# A helical minibinder against a sigma-70 family RNA polymerase sigma factor

Target sigma factor: MENLKETNNLIADYYIQHYDELLAFVCRHSLSQETSEDIVQNVFLRILSIGKMITAITLPSLVYTVARNLIYDYWRHLRYVEEYEHYLAWQGCQSSPASVYSINEIGEILERGIARLSDKHQHIYRMSLYEGLQVSEISQTLNMNYKSVENRLGIARKEVRQYMRRMLVS

Starting binder, 84 residues: MTKEEFIGVLENLREVSLEAVDDPRVSSEDDSEALLLVARRYFIVFSDVMEDILTEEDKEELARIYENIVAQIKERFAEKKRRQ

Folding the sequences together gives this model.
């Protein structure tokens, strides 16, 4: 039986017919156009990946449930990473008898080192360091050849390393 | 910076990361992934700072300490999820 194929056709038809409506819903949650488009795309990818029967009656409810969950996850992830950074800084100041430098001091020095980079080097370095992207992933995201990404990242690492060494010398 | 100071930073990171896992606000897989990204950030930065100073044996030792911290964060979070 091809019941899953029929389900996937139902989902695709819904996406085509209701894309603009769903996008407007997501945008009302104070998200950029680009982020909202990504979330809408991820809603339908997740529904397609469920791999079980979805009906025309249940599909709209499921779409908006998944959309609300992705919107919540986006804002919670962004907020929690920021709050976690502040938590580590606070704990590092209070609980670091074995280290000359607190986590907070190190983080502040790192940010000053990154801020000294040119815009293009800073951008690539942040993608690697904060977002955890590999050179190939950065290459794809920025539509740059692998070697150019590798060279910029190497320059950025060298400059930040030199700054950090100067500032962390005891 | 010395190898011993790097180990000290890693031990401080381990301590505060495990305390963060215990925080009620850390409840989803995305929360634990955020903690792991921060730990990775500090390890990479210090590895870069110490690159020319550390022997290969020291680098392997520090990597092992870091990997243990990652494993502890993951296990502590998995334990927390089981208790919920």
């Amino acid at each position: 039986m091809e019941n899953l194929k029929e389900t996937n056709n139902l989902i695709a038809d819904y996406y085509i017919q209701h894309y603009d409506e769903l996008l407007a819903f997501v945008c009302r949650h104070s998200l950029s156009q680009e982020t909202s488009e990504d979330i809408v795309q991820n809603v339908f990818l997740r529904i397609l990946s469920i791999g079980k029967m979805i009906t025309a009656i249940t599909l709209p409810s499921l779409v908006y449930t998944v959309a609300r969950n992705l919107i919540y996850d986006y804002w919670r992830h962004l907020r929690y990473v920021e709050e976690y950074e502040h938590y580590l800084a606070w704990q590092g100041c209070q609980s670091s008898p074995a280290s000359v430098y607190s986590i907070n001091e190190i983080g502040e020095i790192l940010e000053r080192g990154i801020a000294r980079l040119s815009d293009k080097h800073q951008h690539i370095y942040r993608m690697s360091l904060y977002e955890g992207l590999q050179v190939s992933e950065i290459s794809q995201t920025l539509n740059m050849n692998y070697k150019s990404v590798e060279n910029r990242l190497g320059i950025a690492r060298k400059e930040v390393r030199q700054y950090m060494r100067r500032m962390l010398v005891s | 910076m010395t190898k011993e100071e790097f180990i000290g930073v890693l031990e401080n990171l381990r301590e505060v990361s495990l305390e963060a896992v215990d925080d009620p606000r850390v409840s989803s897989e995305d929360d634990s992934e955020a903690l792991l990204l921060v730990a990775r950030r500090y390890f990479i930065v210090f590895s870069d700072v110490m690159e020319d100073i550390l022997t290969e044996e020291d680098k392997e030792e520090l990597a092992r300490i870091y990997e243990n911290i990652v494993a502890q964060i993951k296990e502590r979070f998995a334990e927390k999820k089981r208790r919920q």

The site combined hydrophobic side chains, including target Ile103, Ile106, Leu110 and Leu129, with a basic patch formed by Arg157, Arg161 and Arg165. The binder's second helix covered both, while its first reached from target Ile106 to Tyr84 and Tyr87. All structures and binding outcomes here were computed, and none was measured.

Each trial altered the best binder so far, called the working design.

## The basic patch and the rim

In trial 1, D30H, D31A and D48E pushed predicted binding downward. Binder Asp31 had rested against target Tyr80, and Asp48 had formed a salt bridge with Arg157, while Asp30 had no regular partner. Glutamate keeps the charge but holds it farther out. The variant could not be placed reliably, so the loss could not be traced to any one substitution.

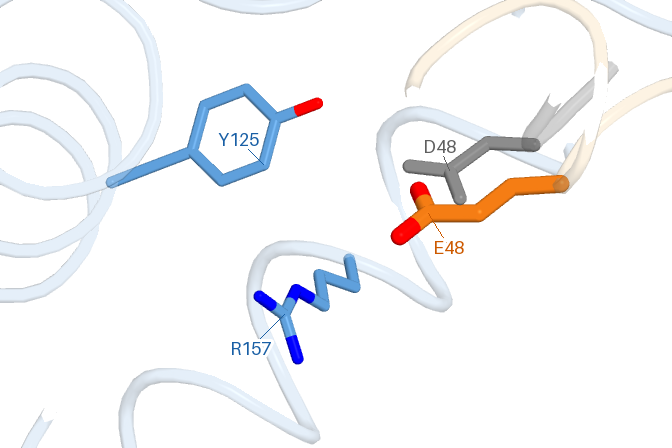
D48E beside target Tyr125 and Arg157, with the old side chain gray, the new one orange and target residues blue. Dashes in these pictures mark polar contacts in a single prediction; the discussion ignores those that don't recur across predictions.

With E19R in trial 2, the binder was expected to grip about as tightly as the working design, which was retained. Binder Glu19 had only grazed target Tyr87 and Gln91, and arginine found no lasting contact, which may be why reversing the charge mattered so little.

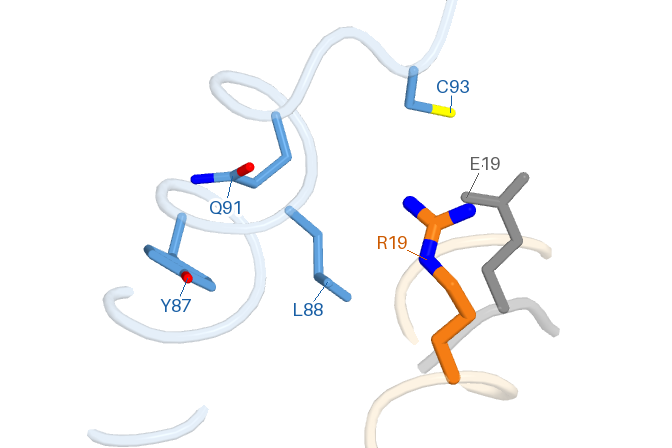
E19R with target Tyr87, Leu88, Gln91 and Cys93.

Introduced in trial 3, E5D had essentially no effect on modelled binding and was set aside. Binder Glu5 had brushed target Val100, and the shorter aspartate, with the same charge, merely skimmed the loop from Ser99 to Tyr101.

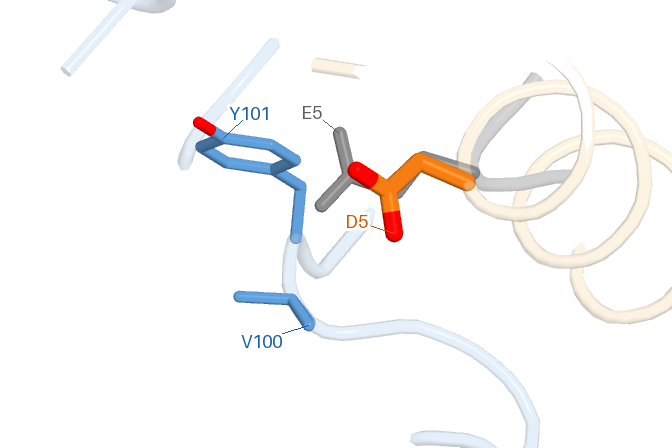
E5D near target Val100 and Tyr101.

Trial 4, L35V with M50V, sent predicted binding down. Binder Leu35 had leaned on target Tyr84, whereas Met50 had scarcely reached Arg165. No dependable model of the new complex emerged. Valine is shorter than either residue and less suited to a helix, so either substitution could have been responsible.

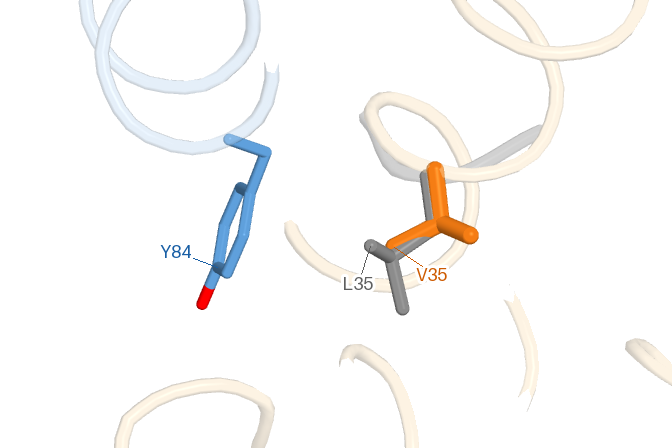
L35V next to target Tyr84.

## The first helix and the target's Tyr101 loop

Once E5D, N12Q and E33V were made in trial 5, the binder was predicted to hold more tightly, and it became the working design. Binder Asn12 had lain against target Ser96. In a shifted pose, Gln12 hydrogen-bonded to the backbone of Tyr101 and Ile103 and packed against Ser102 and Ile103. Binder Asp5 now rested on target Tyr101, while position 33 still had no steady partner. Glutamine's longer reach offered a plausible explanation, especially as E5D alone had been neutral, but N12Q was not tested separately.

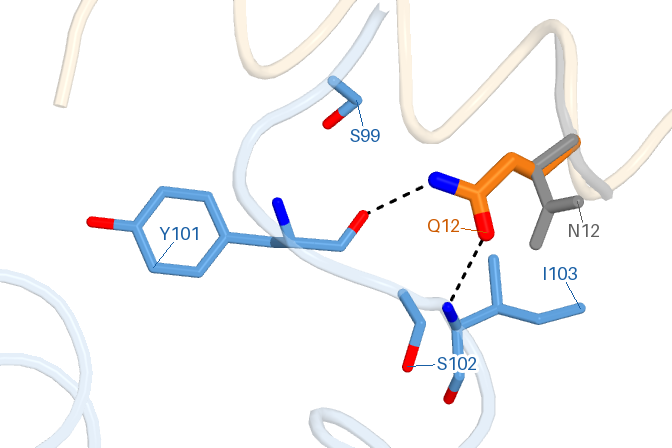
N12Q with target Ser99, Tyr101, Ser102 and Ile103, the old binder superposed on the new pose.

On its own in trial 6, Q12E impaired computed binding and was dropped. Binder Glu12 still touched target Ile103, but the backbone hydrogen bonds disappeared, the pose moved, and binder Val16 lost Ile103. Glutamate has nearly glutamine's shape but adds a charge and cannot donate a side-chain hydrogen bond, which probably suited the loop less well in this setting.

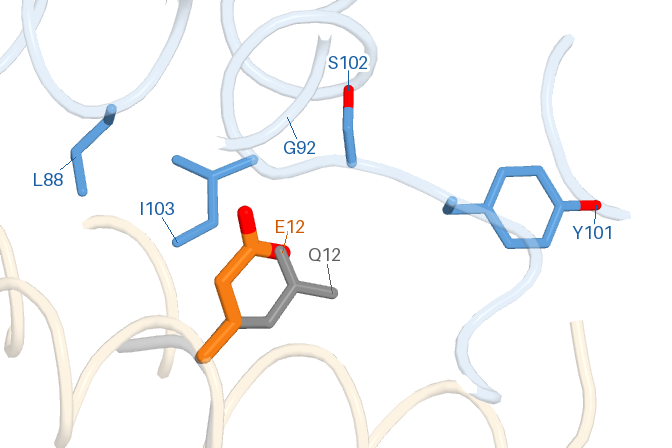
Q12E with target Tyr101, Ser102 and Ile103, the old binder superposed on the new pose.

V16I, in trial 7, basically left predicted binding where it was, so valine stayed. The binder shifted, and its residue 16 exchanged target Ile103 for Leu88, apparently an even trade between hydrophobic partners.

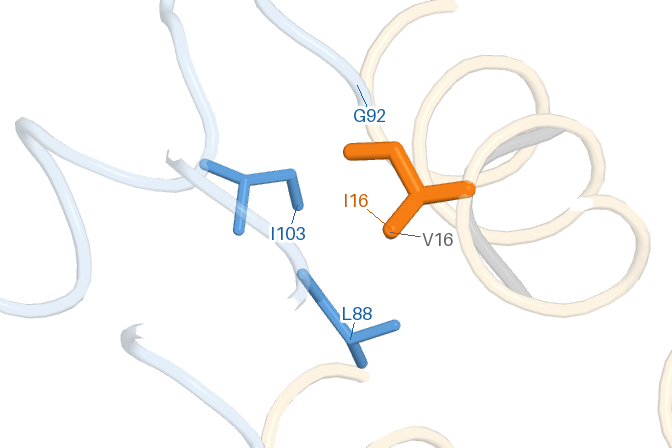
V16I among target Leu88, Gly92 and Ile103, the old binder superposed on the new pose.

## The binder's N-terminus and the flanking contacts

With M1W, E19R and I44V in trial 8, the modelled grip tightened, and all three were carried forward. Binder Trp1 kept methionine's contacts with target Tyr101 and Leu168 and added a hydrogen bond to the Leu168 backbone. Binder Arg19 bonded to the backbone of target Gly92, where glutamate had lacked a partner, and Val44 sat on Leu129 as isoleucine had. The pose also shifted: binder Asp23 gained a hydrogen bond to target Tyr84, while Val16 left Ile103 and Glu51 lost its salt bridge to Arg161. The credit could not be divided.

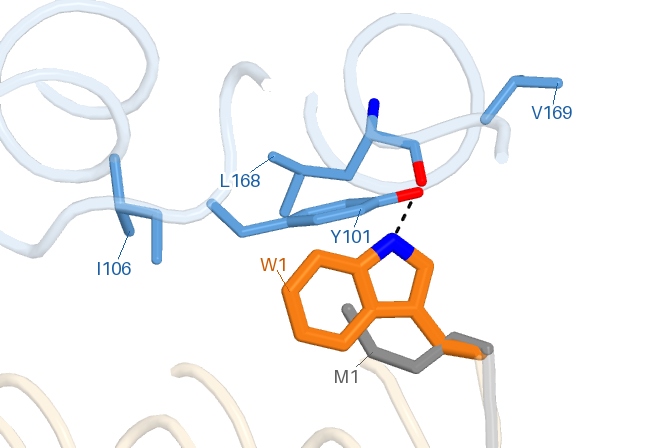
M1W with target Tyr101, Ile106, Leu168 and Val169, the old binder superposed on the new pose.

In trial 9, R19L, R40S and V49Q severely impaired predicted binding and were rejected. The model gave no trustworthy pose, leaving only the old contacts as a guide. Binder Arg19 had bonded to the target backbone at Gly92, and Arg40 at Ser128 and Leu129. Binder Val49 had packed against target Met164, with a backbone hydrogen bond to Arg165. Leucine has no side-chain donor, serine lacks arginine's reach, and glutamine brings a polar group to a hydrophobic contact, so all three were plausible culprits.

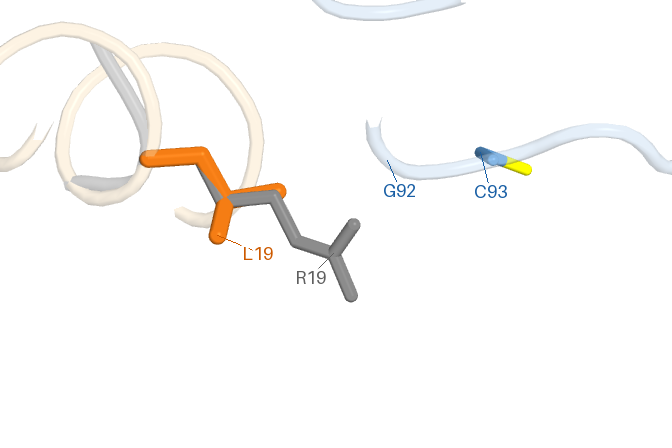
R19L beside target Gly92 and Cys93, the variant superposed on the earlier design's pose.

Trial 10 combined W1M, V26L and A34F, which hardly moved computed binding and were not kept. Binder Met1 preserved the packing against target Tyr101 and Leu168 without the hydrogen bond. Binder residue 26 moved from target Tyr84 to Tyr80, and Phe34 only grazed Val81, much as alanine had grazed Leu78. The added bulk seemed to find little extra surface.

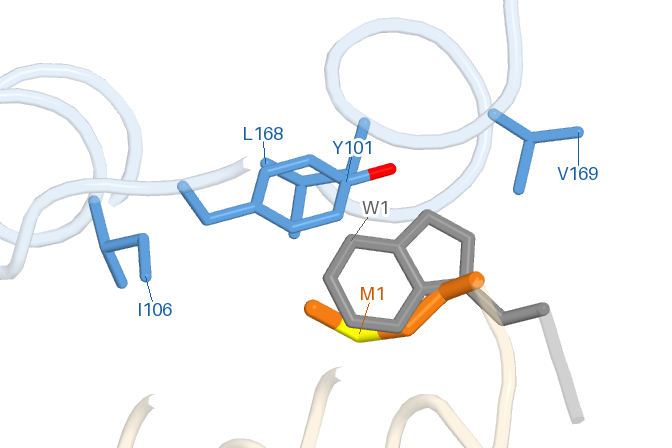
W1M with target Tyr101, Ile106, Leu168 and Val169.

## The hydrophobic face of the second helix

After F46L in trial 11, the binder was expected to grip more firmly, and this became the working design. Binder Phe46 had contacted target Ile106 and Leu168, whereas leucine kept only Ile106. Elsewhere, however, binder Trp1 gained target Ile106, Leu13 reached Ile103, and Glu51 recovered its salt bridge with Arg161. The smaller side chain probably let the surrounding surfaces fit better, a benefit that its own contacts would not have revealed.

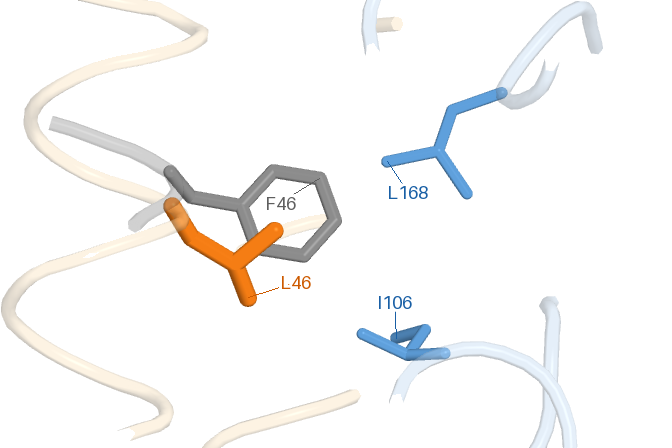
F46L beside target Ile106 and Leu168.

D5S and Y42D, introduced in trial 12, greatly weakened modelled binding and were discarded. Binder Tyr42 had covered target Ile103, Ile106 and Gly107 and hydrogen-bonded to the Ile103 backbone. In the shifted pose, aspartate retained only the packing against Ile103. Binder residue 5 lost just faint contacts with target Val100 and Ser170, and Gln12 gained a hydrogen bond to Ser99. Replacing an aromatic ring with a small charged group on a hydrophobic surface was the likelier cause, though it was not isolated.

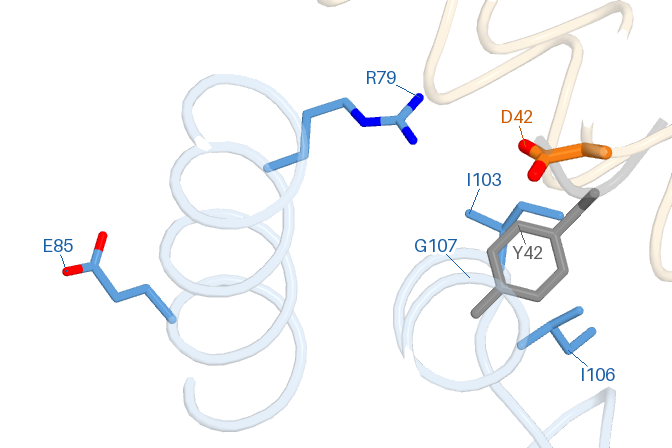
Y42D with target Arg79, Glu85, Ile103, Ile106 and Gly107.

In trial 13, A34L, V38A and V49E drove predicted binding sharply down, leaving the working design unchanged. The variant had no reliable placement. Binder Ala34 and Val38 had made no consistent contacts, but Val49 had nestled against target Met164 and Arg165. An acid might look attractive so near the basic patch, yet this result and trial 9 both suggested a preference for a nonpolar residue. In both cases the accompanying substitutions could have contributed.

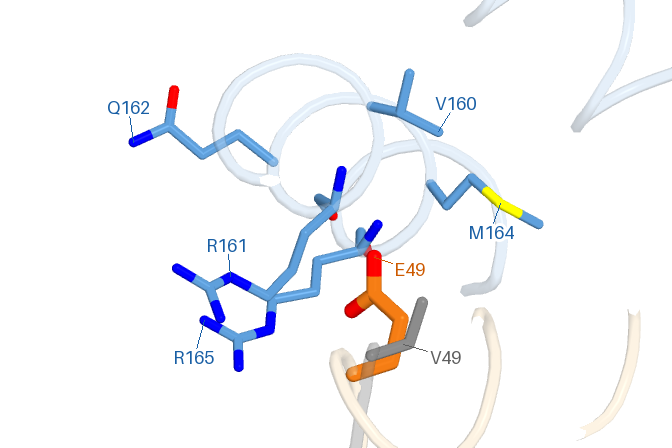
V49E near target Arg161, Met164 and Arg165, the variant superposed on the earlier design's pose.

## Loop contacts on both partners

With W1M and D23E in trial 14, the binder was predicted to hold the target more tightly, and both were adopted. Binder Met1 gave up target Ile106 but kept Tyr101 and Leu168, bonding to the latter backbone to backbone, which needs no particular side chain. Binder Glu23 brushed target Tyr84, whereas Asp23 had by then lost steady contact. Binder Ile53 gained target Val169, although the salt bridges from Asp48 to Arg157 and Glu51 to Arg161 were lost. These contacts did not clearly explain the gain.

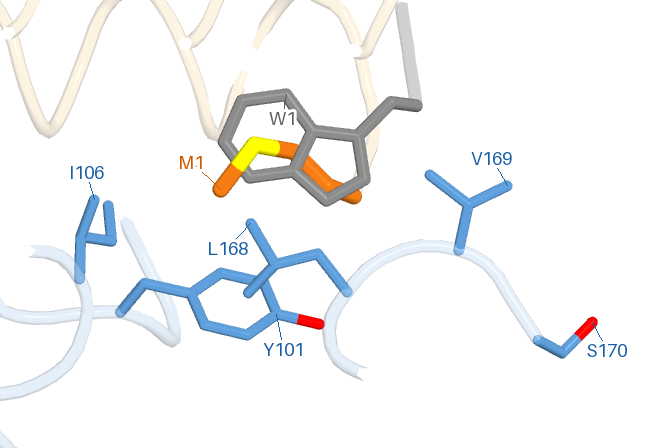
W1M with target Tyr101, Ile106, Leu168, Val169 and Ser170.

Together in trial 15, D5E, Q12E and V38R had no appreciable effect on computed binding and were not retained. Binder Glu5 lay against target Val100 and Tyr101, losing aspartate's bond to Ser99. Binder Glu12 lost the bond to target Tyr101 but kept the one to Ile103, along with its packing. Arg38, like valine, found no stable partner, and as the pose shifted, binder Arg40 and Val44 lost target Leu129. The surviving Ile103 bond may be why glutamate was tolerated here, unlike in trial 6.

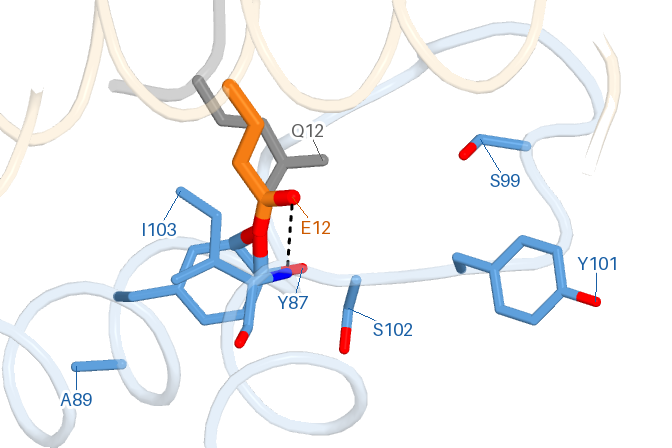
Q12E with target Ser99, Tyr101, Ser102 and Ile103.

## The interface as a whole

The best design came from trial 14 and was predicted to bind far better than the start. It carried E5D, N12Q, E19R, D23E, E33V, I44V and F46L.

Its sequence: MTKEDFIGVLEQLREVSLRAVDEPRVSSEDDSVALLLVARRYFVVLSDVMEDILTEEDKEELARIYENIVAQIKERFAEKKRRQ

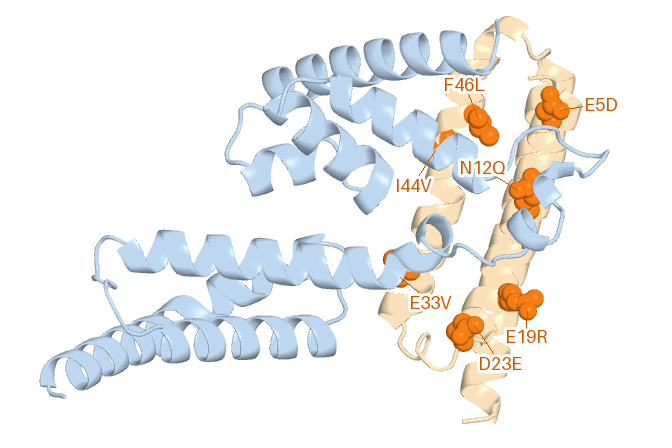
The whole complex, with the target pale blue, the binder pale orange and side chains that differ from the start as orange spheres.

The predictions favored a hydrophobic center on the binder: aromatic Tyr42 over target Ile103 and Ile106, Val9 and Leu46 against Ile106, and compact Val44, Val45 and Val49 across Leu110, Leu129 and Met164. At position 46, leucine was preferred to the bulkier phenylalanine.

Around that center, they favored polar groups able to reach the target's backbone, notably binder Gln12 at Tyr101 and Ile103, and Arg40 at Ser128 and Leu129. Binder Arg41, Asp48 and Asp52 paired with target Glu82, Arg161 and Arg165, respectively, though none was tested alone. Either methionine or tryptophan at binder position 1 could span target Tyr101 and Leu168.

The predictions argued against introducing glutamate alone at binder position 12. On the less direct evidence of combined substitutions, they also disfavored a small acid at 42, a polar or charged residue at 49, and shortening Arg40.